Student: The target is Protein pleiotropic regulatory locus 1 like, from Pentapetalae: MATLTHHKKSVRALAQHPSENCFASASADNIKKFNLPKGEFLHNMLSQQKTIINAMAVNEEGVMVTGGDNGSLWFWDWKSGHNFQQAQTIVQPGSLDSEAGIYAISYDVTGSRLITCEADKTIKMWKEDEMATPETHPVHFKPPKDIRRF

The starting binder is a nanobody, numbered sequentially along its chain: QVQLQESGGGLVQPGGSLRLSCAASGDIFDIIRAGWYRQAPGHQRELVAVKFRYGKEDYTESVKGRFTISRDNARKMVYLQMNSLKPEDTAVYYCNARILRYPSGRVYLEQYWGQGTQVTVSS

Computed backbone of the complex, before any changes:
């Protein structure tokens, strides 16, 4: 049993790597990675997202997504720690901008769909653009044109 | 910037075997997913096999136990070993890869396709 005290601010998000025995944790200022079972510190990623990170998930490609209290979604390469995509959710009509926060995130089993739970009382399903090419569109996660409510 | 080149297609009798190869070249920082798709005339392109960066593999049901995907990361090669081939495996086979590039200090995640290689299984 161990207690890890590396973060200097509140830790609100956690994601386990789906294939390697390691996990990441996030505070407002950085993301830290640790091995399992020993909990040894591996890697620090300085967060440039400039928000409280409430949620994280990692898929089988090693794409990590971080969801911010300001509604931002950042996509990272787990292995290198590089950010390669930044997106922003849209609050539903009639909601305040302060209701933009992302509170929970999950990838589906294929890793190509992303589900976000949001402060504006919506759940969004985001889908990878499977038809993208480098010439037309970089690979990005996109919300559906028709927002589905459950 | 990145090119995928397939090889190894051809004509084979039912029950035969082929090995497809895909060579990736260009500005490649890492390949985070590589796979094989196929398209028969009048059909949509379908996933055949995929191998993720950390070793997870997945196969469409009709090829499980007969096809094996593998990768050589050092040589940037992706392979599909196709055994016990059936006429319904006849299609153009495409290599697909999701690749991180790192030009000029910025990381890009991009998807690339090869030109395709014909596999024909007929008696």
């Amino acid at each position: 049993m161990a207690t890890l005290t590396h973060h200097k601010k509140s830790v609100r998000a956690l994601a386990q790597h789906p294939s390697e025995n390691c996990f990441a944790s996030a505070s407002a200022d950085n993301i830290k990675k640790f091995n399992l079972p020993k909990g040894e510190f591996l890697h620090n990623m300085l967060s440039q997202q400039k928000t409280i990170i409430n949620a994280m998930a990692v898929n089988e490609e090693g794409v990590m997504v971080t969801g911010g209290d300001n509604g931002s979604l950042w996509f990272w390469d787990w292995k290198s720690g590089h950010n390669f995509q930044q997106a922003q959710t849209i609050v539903q009509p009639g909601s305040l901008d302060s209701e933009a926060g992302i509170y929970a995130i999950s990838y589906d089993v294929t890793g190509s769909r992303l589900i976000t739970c949001e402060a504006d009382k919506t759940i969004k399903m985001w889908k990878e653009d499977e038809m993208a090419t480098p010439e037309t569109h970089p690979v990005h996660f996109k919300p559906p044109k028709d927002i589905r409510r459950f | 910037q990145v090119q995928l080149q397939e090889s190894g297609g051809g004509l084979v009798q039912p029950g035969g075997s082929l090995r497809l190869s895909c060579a990736a070249s260009g500005d490649i920082f890492d390949i985070i997913r590589a796979g094989w798709y196929r398209q028969a005339p009048g059909h949509q392109r379908e996933l055949v096999a995929v191998k993720f960066r950390y070793g997870k593999e997945d196969y469409t049901e009709s090829v499980k136990g007969r096809f094996t995907i593998s990768r050589d990361n050092a040589r940037k090669m992706v392979y599909l070993q196709m055994n016990s081939l059936k006429p319904e495996d006849t299609a153009v086979y495409y290599c697909n890869a999701r690749i991180l590039r790192y030009p000029s200090g910025r990381v890009y995640l991009e998807q690339y396709w090869g030109q395709g290689t014909q596999v024909t299984v007929s008696s």

All structures and effects on binding here are computed, not measured.

The first mutant is K56S/Q111D. Binder Lys56 in CDR2 rests against target Glu60, while Gln111 in CDR3 only grazes target Glu130, Pro134 and Val139. How do the swaps alter the interaction?

Tutor: The predicted interaction is greatly diminished, and the binder has no reliable placement. Removing a positive charge and adding a negative one may suit this acidic surface poorly, though neither swap can be singled out. The starting design remains the parent sequence, the best so far.

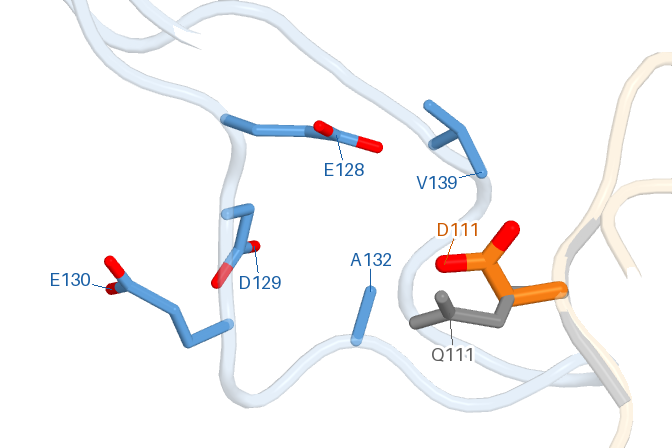
Q111D is shown near target Glu130 and Val139, with the old side chain gray, the new one orange and target residues blue. Dashes in these pictures mark polar contacts in a single prediction; the text goes by what most predictions agree on, which may be fewer bonds.

Student: Binder Ile32 in CDR1 touches target Glu61, and Tyr112 in CDR3 touches target Pro134. How would I32R/Y112M change engagement?

Tutor: It sharply weakens predicted engagement, leaving no dependable bound structure. Arginine may fit badly where isoleucine sat, or the ring against the proline may be missed.

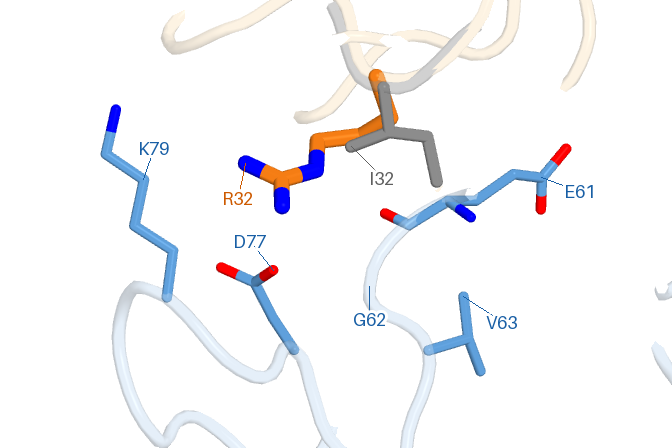
I32R is laid onto the earlier design's pose, near target Glu61, Asp77 and Lys79.

Student: Binder Tyr102 in CDR3 lies against target His82. Is Y102V an upgrade or a downgrade?

Tutor: A predicted downgrade, with the binding arrangement now uncertain. Valine may be too short to reach the histidine.

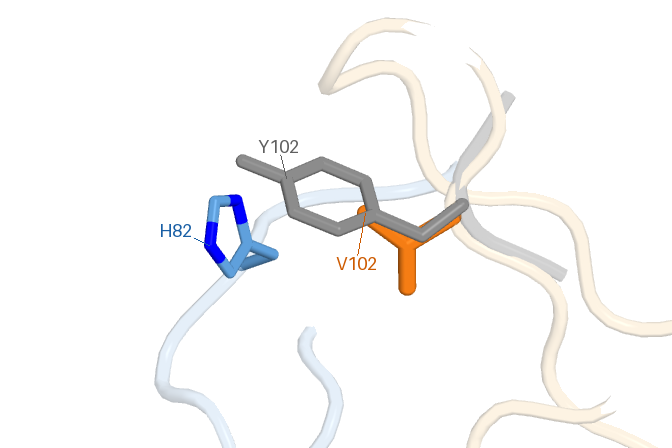
Y102V is shown beside target His82.

Student: Binder Val107 in CDR3 contacts target His82 and Phe84. Is V107M worse at binding than the parent sequence?

Tutor: No, it is predicted to be far better. Met107 touches the same two residues, and binder Tyr102 gains a hydrogen bond to target His82. The longer, flexible side chain probably fits the two rings more closely. V107M joins the parent sequence.

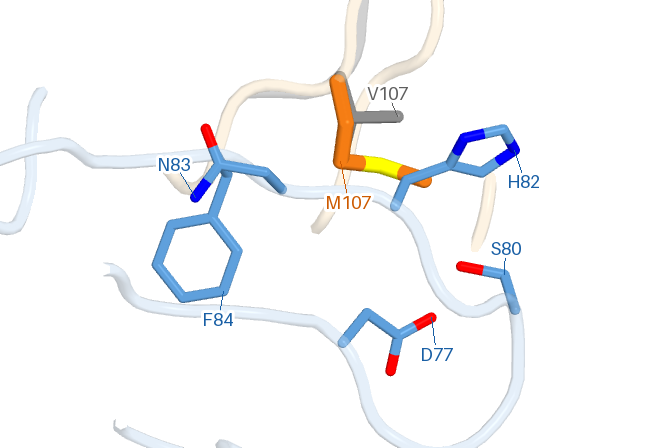
V107M is shown with target Asp77, His82 and Phe84.

Student: In CDR3, Tyr108 brushes target Phe84, while Leu109 packs against target Phe84 and Val139 and shares a backbone hydrogen bond with the latter. Is Y108M/L109F bad news?

Tutor: Yes, predicted binding is worse. Met108 has no lasting contact. Phe109 adds target Val63, and binder Lys56 gains a salt bridge to target Glu60, but the backbone bond disappears. So do binder Tyr102's hydrogen bond and binder Tyr54's contacts with target Ser19 and Gly62. The bulkier ring may shift the binder, although its effect is not isolated.

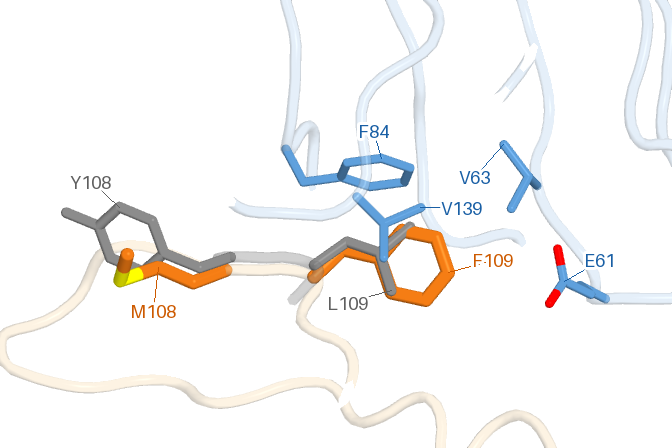
Y108M/L109F is shown with target Val63, Phe84 and Val139.

Student: In CDR3, Leu100 touches target Asp77, and Tyr102 packs against and hydrogen-bonds to target His82. What does L100F/Y102L do to the interaction?

Tutor: The modelled interaction is enhanced. Phe100 reaches target Phe84 as well as Asp77, while Leu102 stays against His82 without the hydrogen bond. Binder Arg53 and Met107 gain packing with target Glu61 and Asp77, respectively. The added aromatic contact may outweigh the lost bond. Both swaps are carried forward.

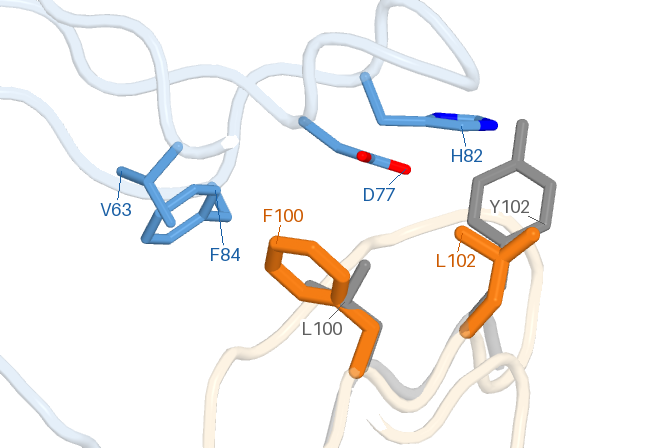
L100F/Y102L is shown with target Asp77, His82 and Phe84.

Student: In CDR1, Asp30 forms a salt bridge with target Lys79, and Ile32 meets target Glu61. How would D30E/I32M change engagement?

Tutor: It greatly weakens predicted engagement. Both contacts survive, but the longer Glu30 brings its negative charge near target Asp77, which may repel it. Binder Arg53 also loses packing with target Glu61 and Lys79, and Met32 could share the blame.

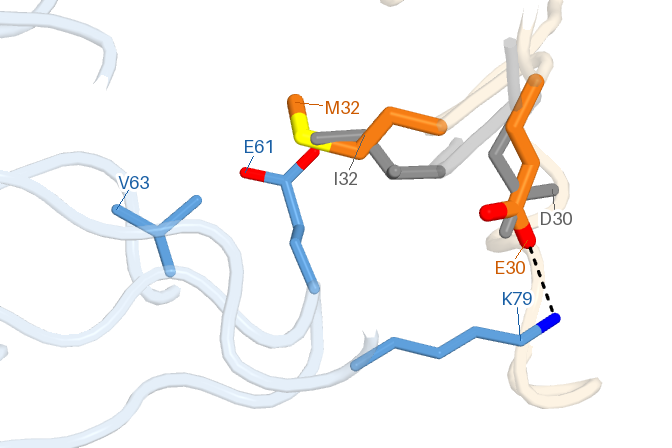
D30E/I32M is shown with target Glu61, Val63 and Lys79.

Student: Binder Leu109 sits against target Phe84 and Val139, with its backbone bond, and Tyr112 now touches target His137. Is L109H/Y112W an upgrade or a downgrade?

Tutor: A large predicted downgrade, with no trustworthy placement on the target. Polar histidine may suit those hydrophobic partners poorly, and tryptophan may be too bulky.

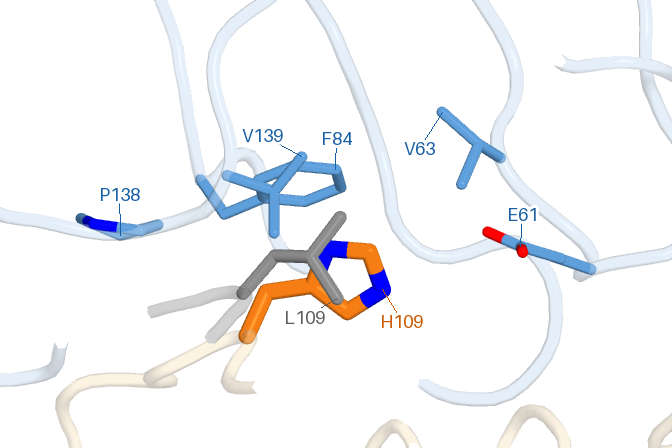
L109H is shown with target Val63, Phe84 and Val139.

Student: In CDR3, Met107 contacts target Asp77, His82 and Phe84, and Glu110 contacts target His137. Is M107V/E110R worse than the parent sequence?

Tutor: Yes, it is expected to bind worse. Val107 no longer reaches Asp77, Arg110 finds no stable partner, and binder Leu102 loses target His82. This fits methionine's earlier advantage over valine, though Arg110 may contribute.

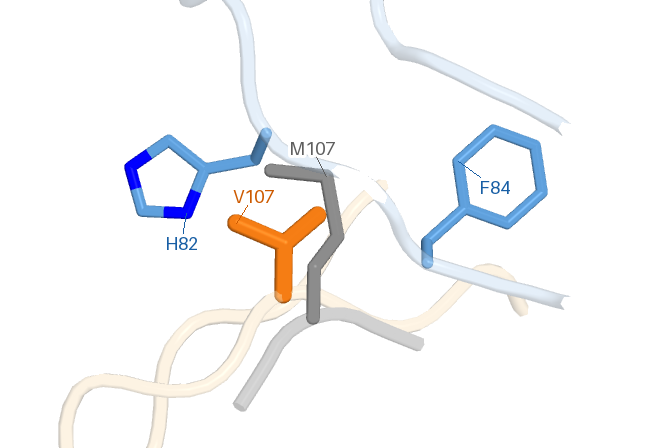
M107V is shown near target His82 and Phe84, with the old binder laid onto the new pose.

Student: Binder Arg53 in CDR2 forms a salt bridge with target Asp77, hydrogen-bonds to the target's Glu61 backbone and packs against its Glu61 and Lys79. Binder Tyr112 touches target His137. Is R53H/Y112Q bad news?

Tutor: Yes, bad news for predicted binding. Gln112 hydrogen-bonds to His137, but His53 only skims Glu61 and Lys79. Shorter and mostly neutral, histidine probably cannot replace arginine's reach and charge.

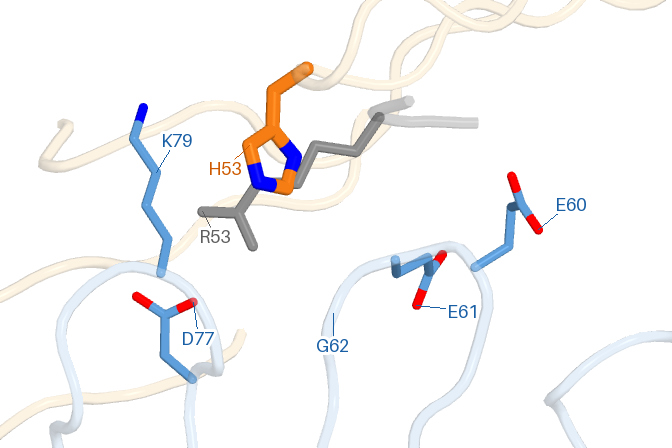
R53H is shown with target Glu61, Asp77 and Lys79.

Student: Ala34 in CDR1 has no consistent target contact, while Tyr54 in CDR2 lies against target His17, Ser19, Glu20 and Gly62. How does A34S/Y54W alter the interaction?

Tutor: The predicted interaction is enhanced. Trp54 gives up Glu20 but adds target Trp78 and Lys79, although binder Arg53 loses some packing. Ser34 still has no regular partner, so the larger ring is the likelier cause, but an indirect effect of serine remains possible. Both swaps enter the parent sequence.

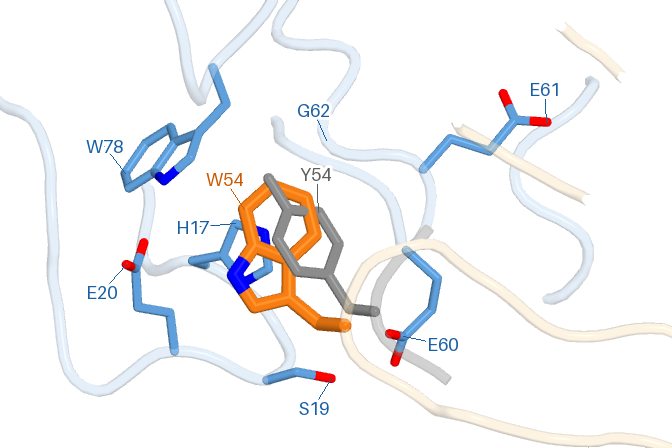
Y54W is shown with target His17, Ser19, Glu20, Gly62 and Trp78.

Student: Binder Arg98 in CDR3 packs against target Glu61 and forms salt bridges with it and target Glu128. How would R98Y change engagement?

Tutor: It severely weakens computed engagement. Tyr98 touches only target Val139, and binder Trp54 loses target Lys79. Binder Arg33 picks up a salt bridge to Glu128, but that apparently cannot make up for the missing positive charge.

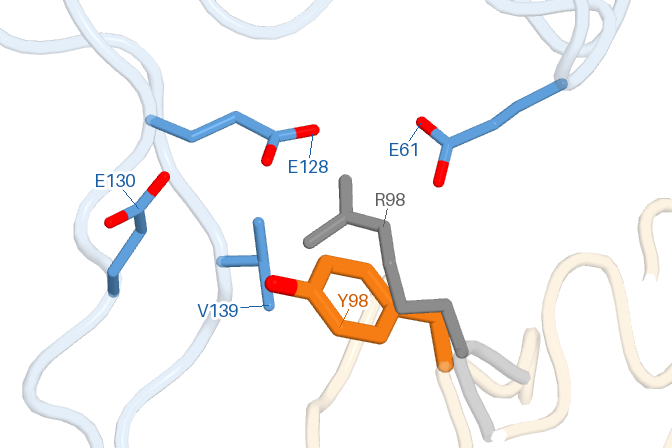
R98Y is shown with target Glu61, Glu128 and Val139.

Student: Binder Tyr108 and Tyr112 now rest on target Pro138 and Pro134, respectively. Is Y108N/Y112P an upgrade or a downgrade?

Tutor: A downgrade in predicted binding. Asn108 hardly reaches Pro138, and Pro112 holds no lasting contact. Aromatic rings pack well against prolines, so losing them may explain it, and the new proline could also distort the loop.

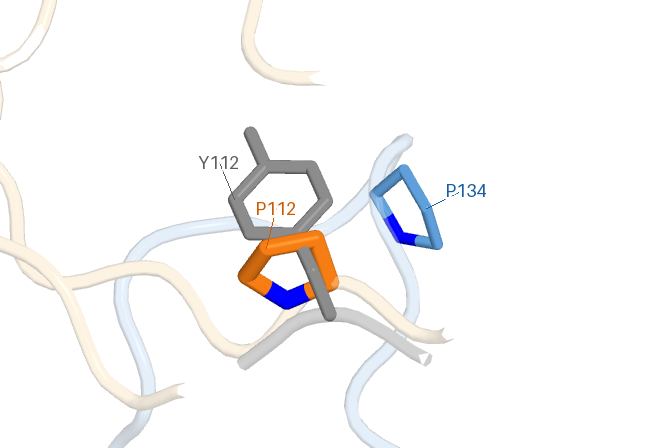
Y112P is shown beside target Pro134.

Student: Binder Trp54 touches target His17, Ser19, Gly62, Trp78 and Lys79, while Arg98 bridges target Glu61 and Glu128. Is W54F/R98H worse than the parent sequence?

Tutor: Yes, it is predicted to be worse. Phe54 meets target His17, Glu20, Glu61 and Gly62, and His98 offers only a hydrogen bond to Glu61. Binder Asp30 also loses its salt bridge to target Lys79. Both the smaller ring and the lost charge pairs plausibly matter.

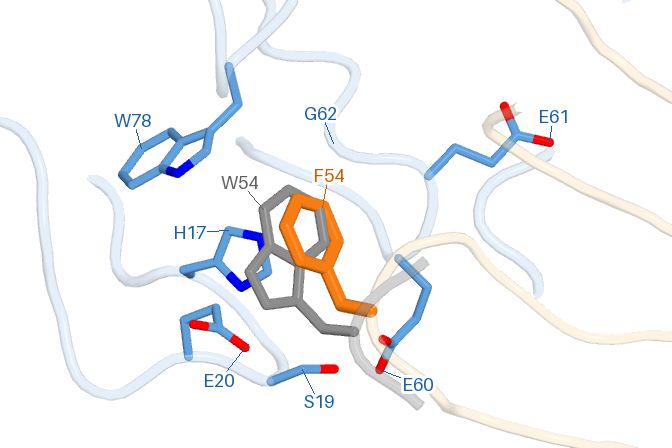
W54F is shown with target His17, Glu20, Gly62 and Trp78.

Student: Binder Phe100 lies against target Asp77 and Phe84. Is F100M bad news?

Tutor: Yes, modelled binding is weaker. Met100 keeps both partners, though binder Arg98 loses packing with target Glu61. The contacts explain little here, but a rigid ring may fit better than a flexible chain.

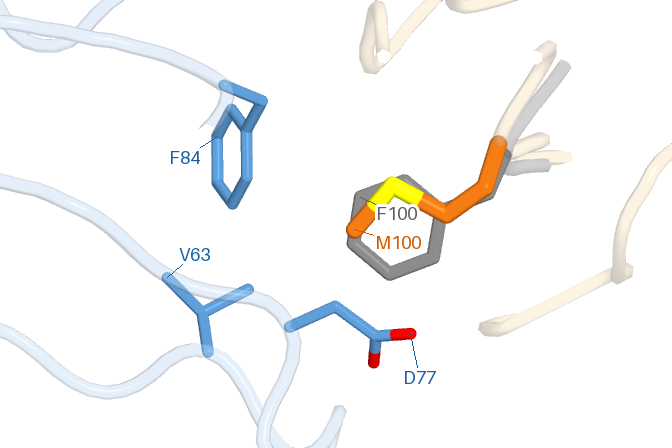
F100M is shown with target Val63, Asp77 and Phe84.

Student: With binder Phe100 on those same partners and Leu102 on target His82, how does F100L/L102R alter the interaction?

Tutor: The predicted interaction is diminished. Leu100 keeps target Asp77 but loses Phe84, while Arg102 still touches His82. This again suggests the ring is useful, though arginine's share is unknown.

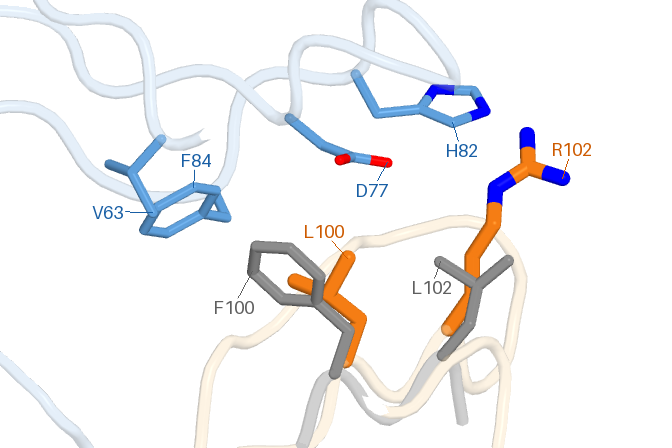
F100L/L102R is shown with target Asp77, His82 and Phe84.

Student: Binder Met107 sits against target His82 and Phe84. How would M107S change engagement?

Tutor: It greatly weakens predicted engagement. Ser107 retains only His82, and binder Ile32 loses target Glu61, although binder Arg53 and Arg98 gain some packing. A small polar side chain probably leaves the hydrophobic Phe84 poorly covered.

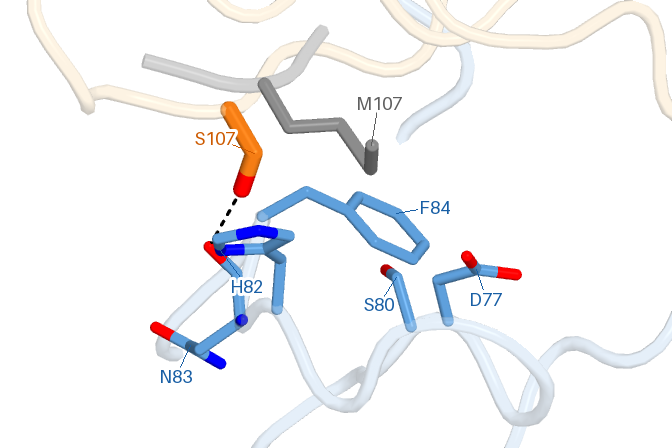
M107S is shown with target Asp77, His82 and Phe84.

Student: Which design is best overall?

Tutor: The one carrying A34S/Y54W/L100F/Y102L/V107M, which has a confidently modelled interface and is predicted to bind far better than the start: QVQLQESGGGLVQPGGSLRLSCAASGDIFDIIRSGWYRQAPGHQRELVAVKFRWGKEDYTESVKGRFTISRDNARKMVYLQMNSLKPEDTAVYYCNARIFRLPSGRMYLEQYWGQGTQVTVSS

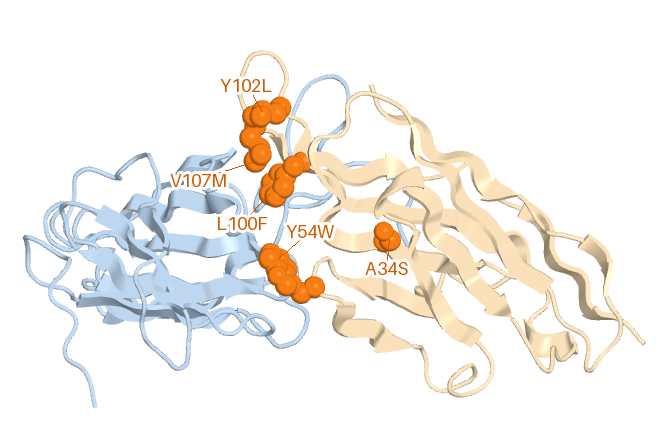
The whole final complex is shown with the target pale blue, the binder pale orange and side chains that differ from the start as orange spheres.

Student: What does this target want from a binder?

Tutor: The predictions favor hydrophobic CDR3 side chains around target His82, Phe84 and Val139. The clearest cases are methionine at binder position 107 and phenylalanine at 100, each supported by a single swap. Leucine serves at 102 and at 109, where the backbone also bonds to target Val139.

They also favor complementary charges. Binder Arg98, the best supported, pairs with target Glu61 and Glu128, binder Arg53 with target Asp77, and binder Asp30 with target Lys79. Paired swaps suggest a large aromatic at binder position 54, reaching target Trp78, and tyrosines at 108 and 112 against the target's prolines.

The predictions disfavor short side chains at binder positions 102 and 107 and the loss of either arginine. Less certainly, they argue against a ring at 109 or an acidic side chain that reaches toward target Asp77.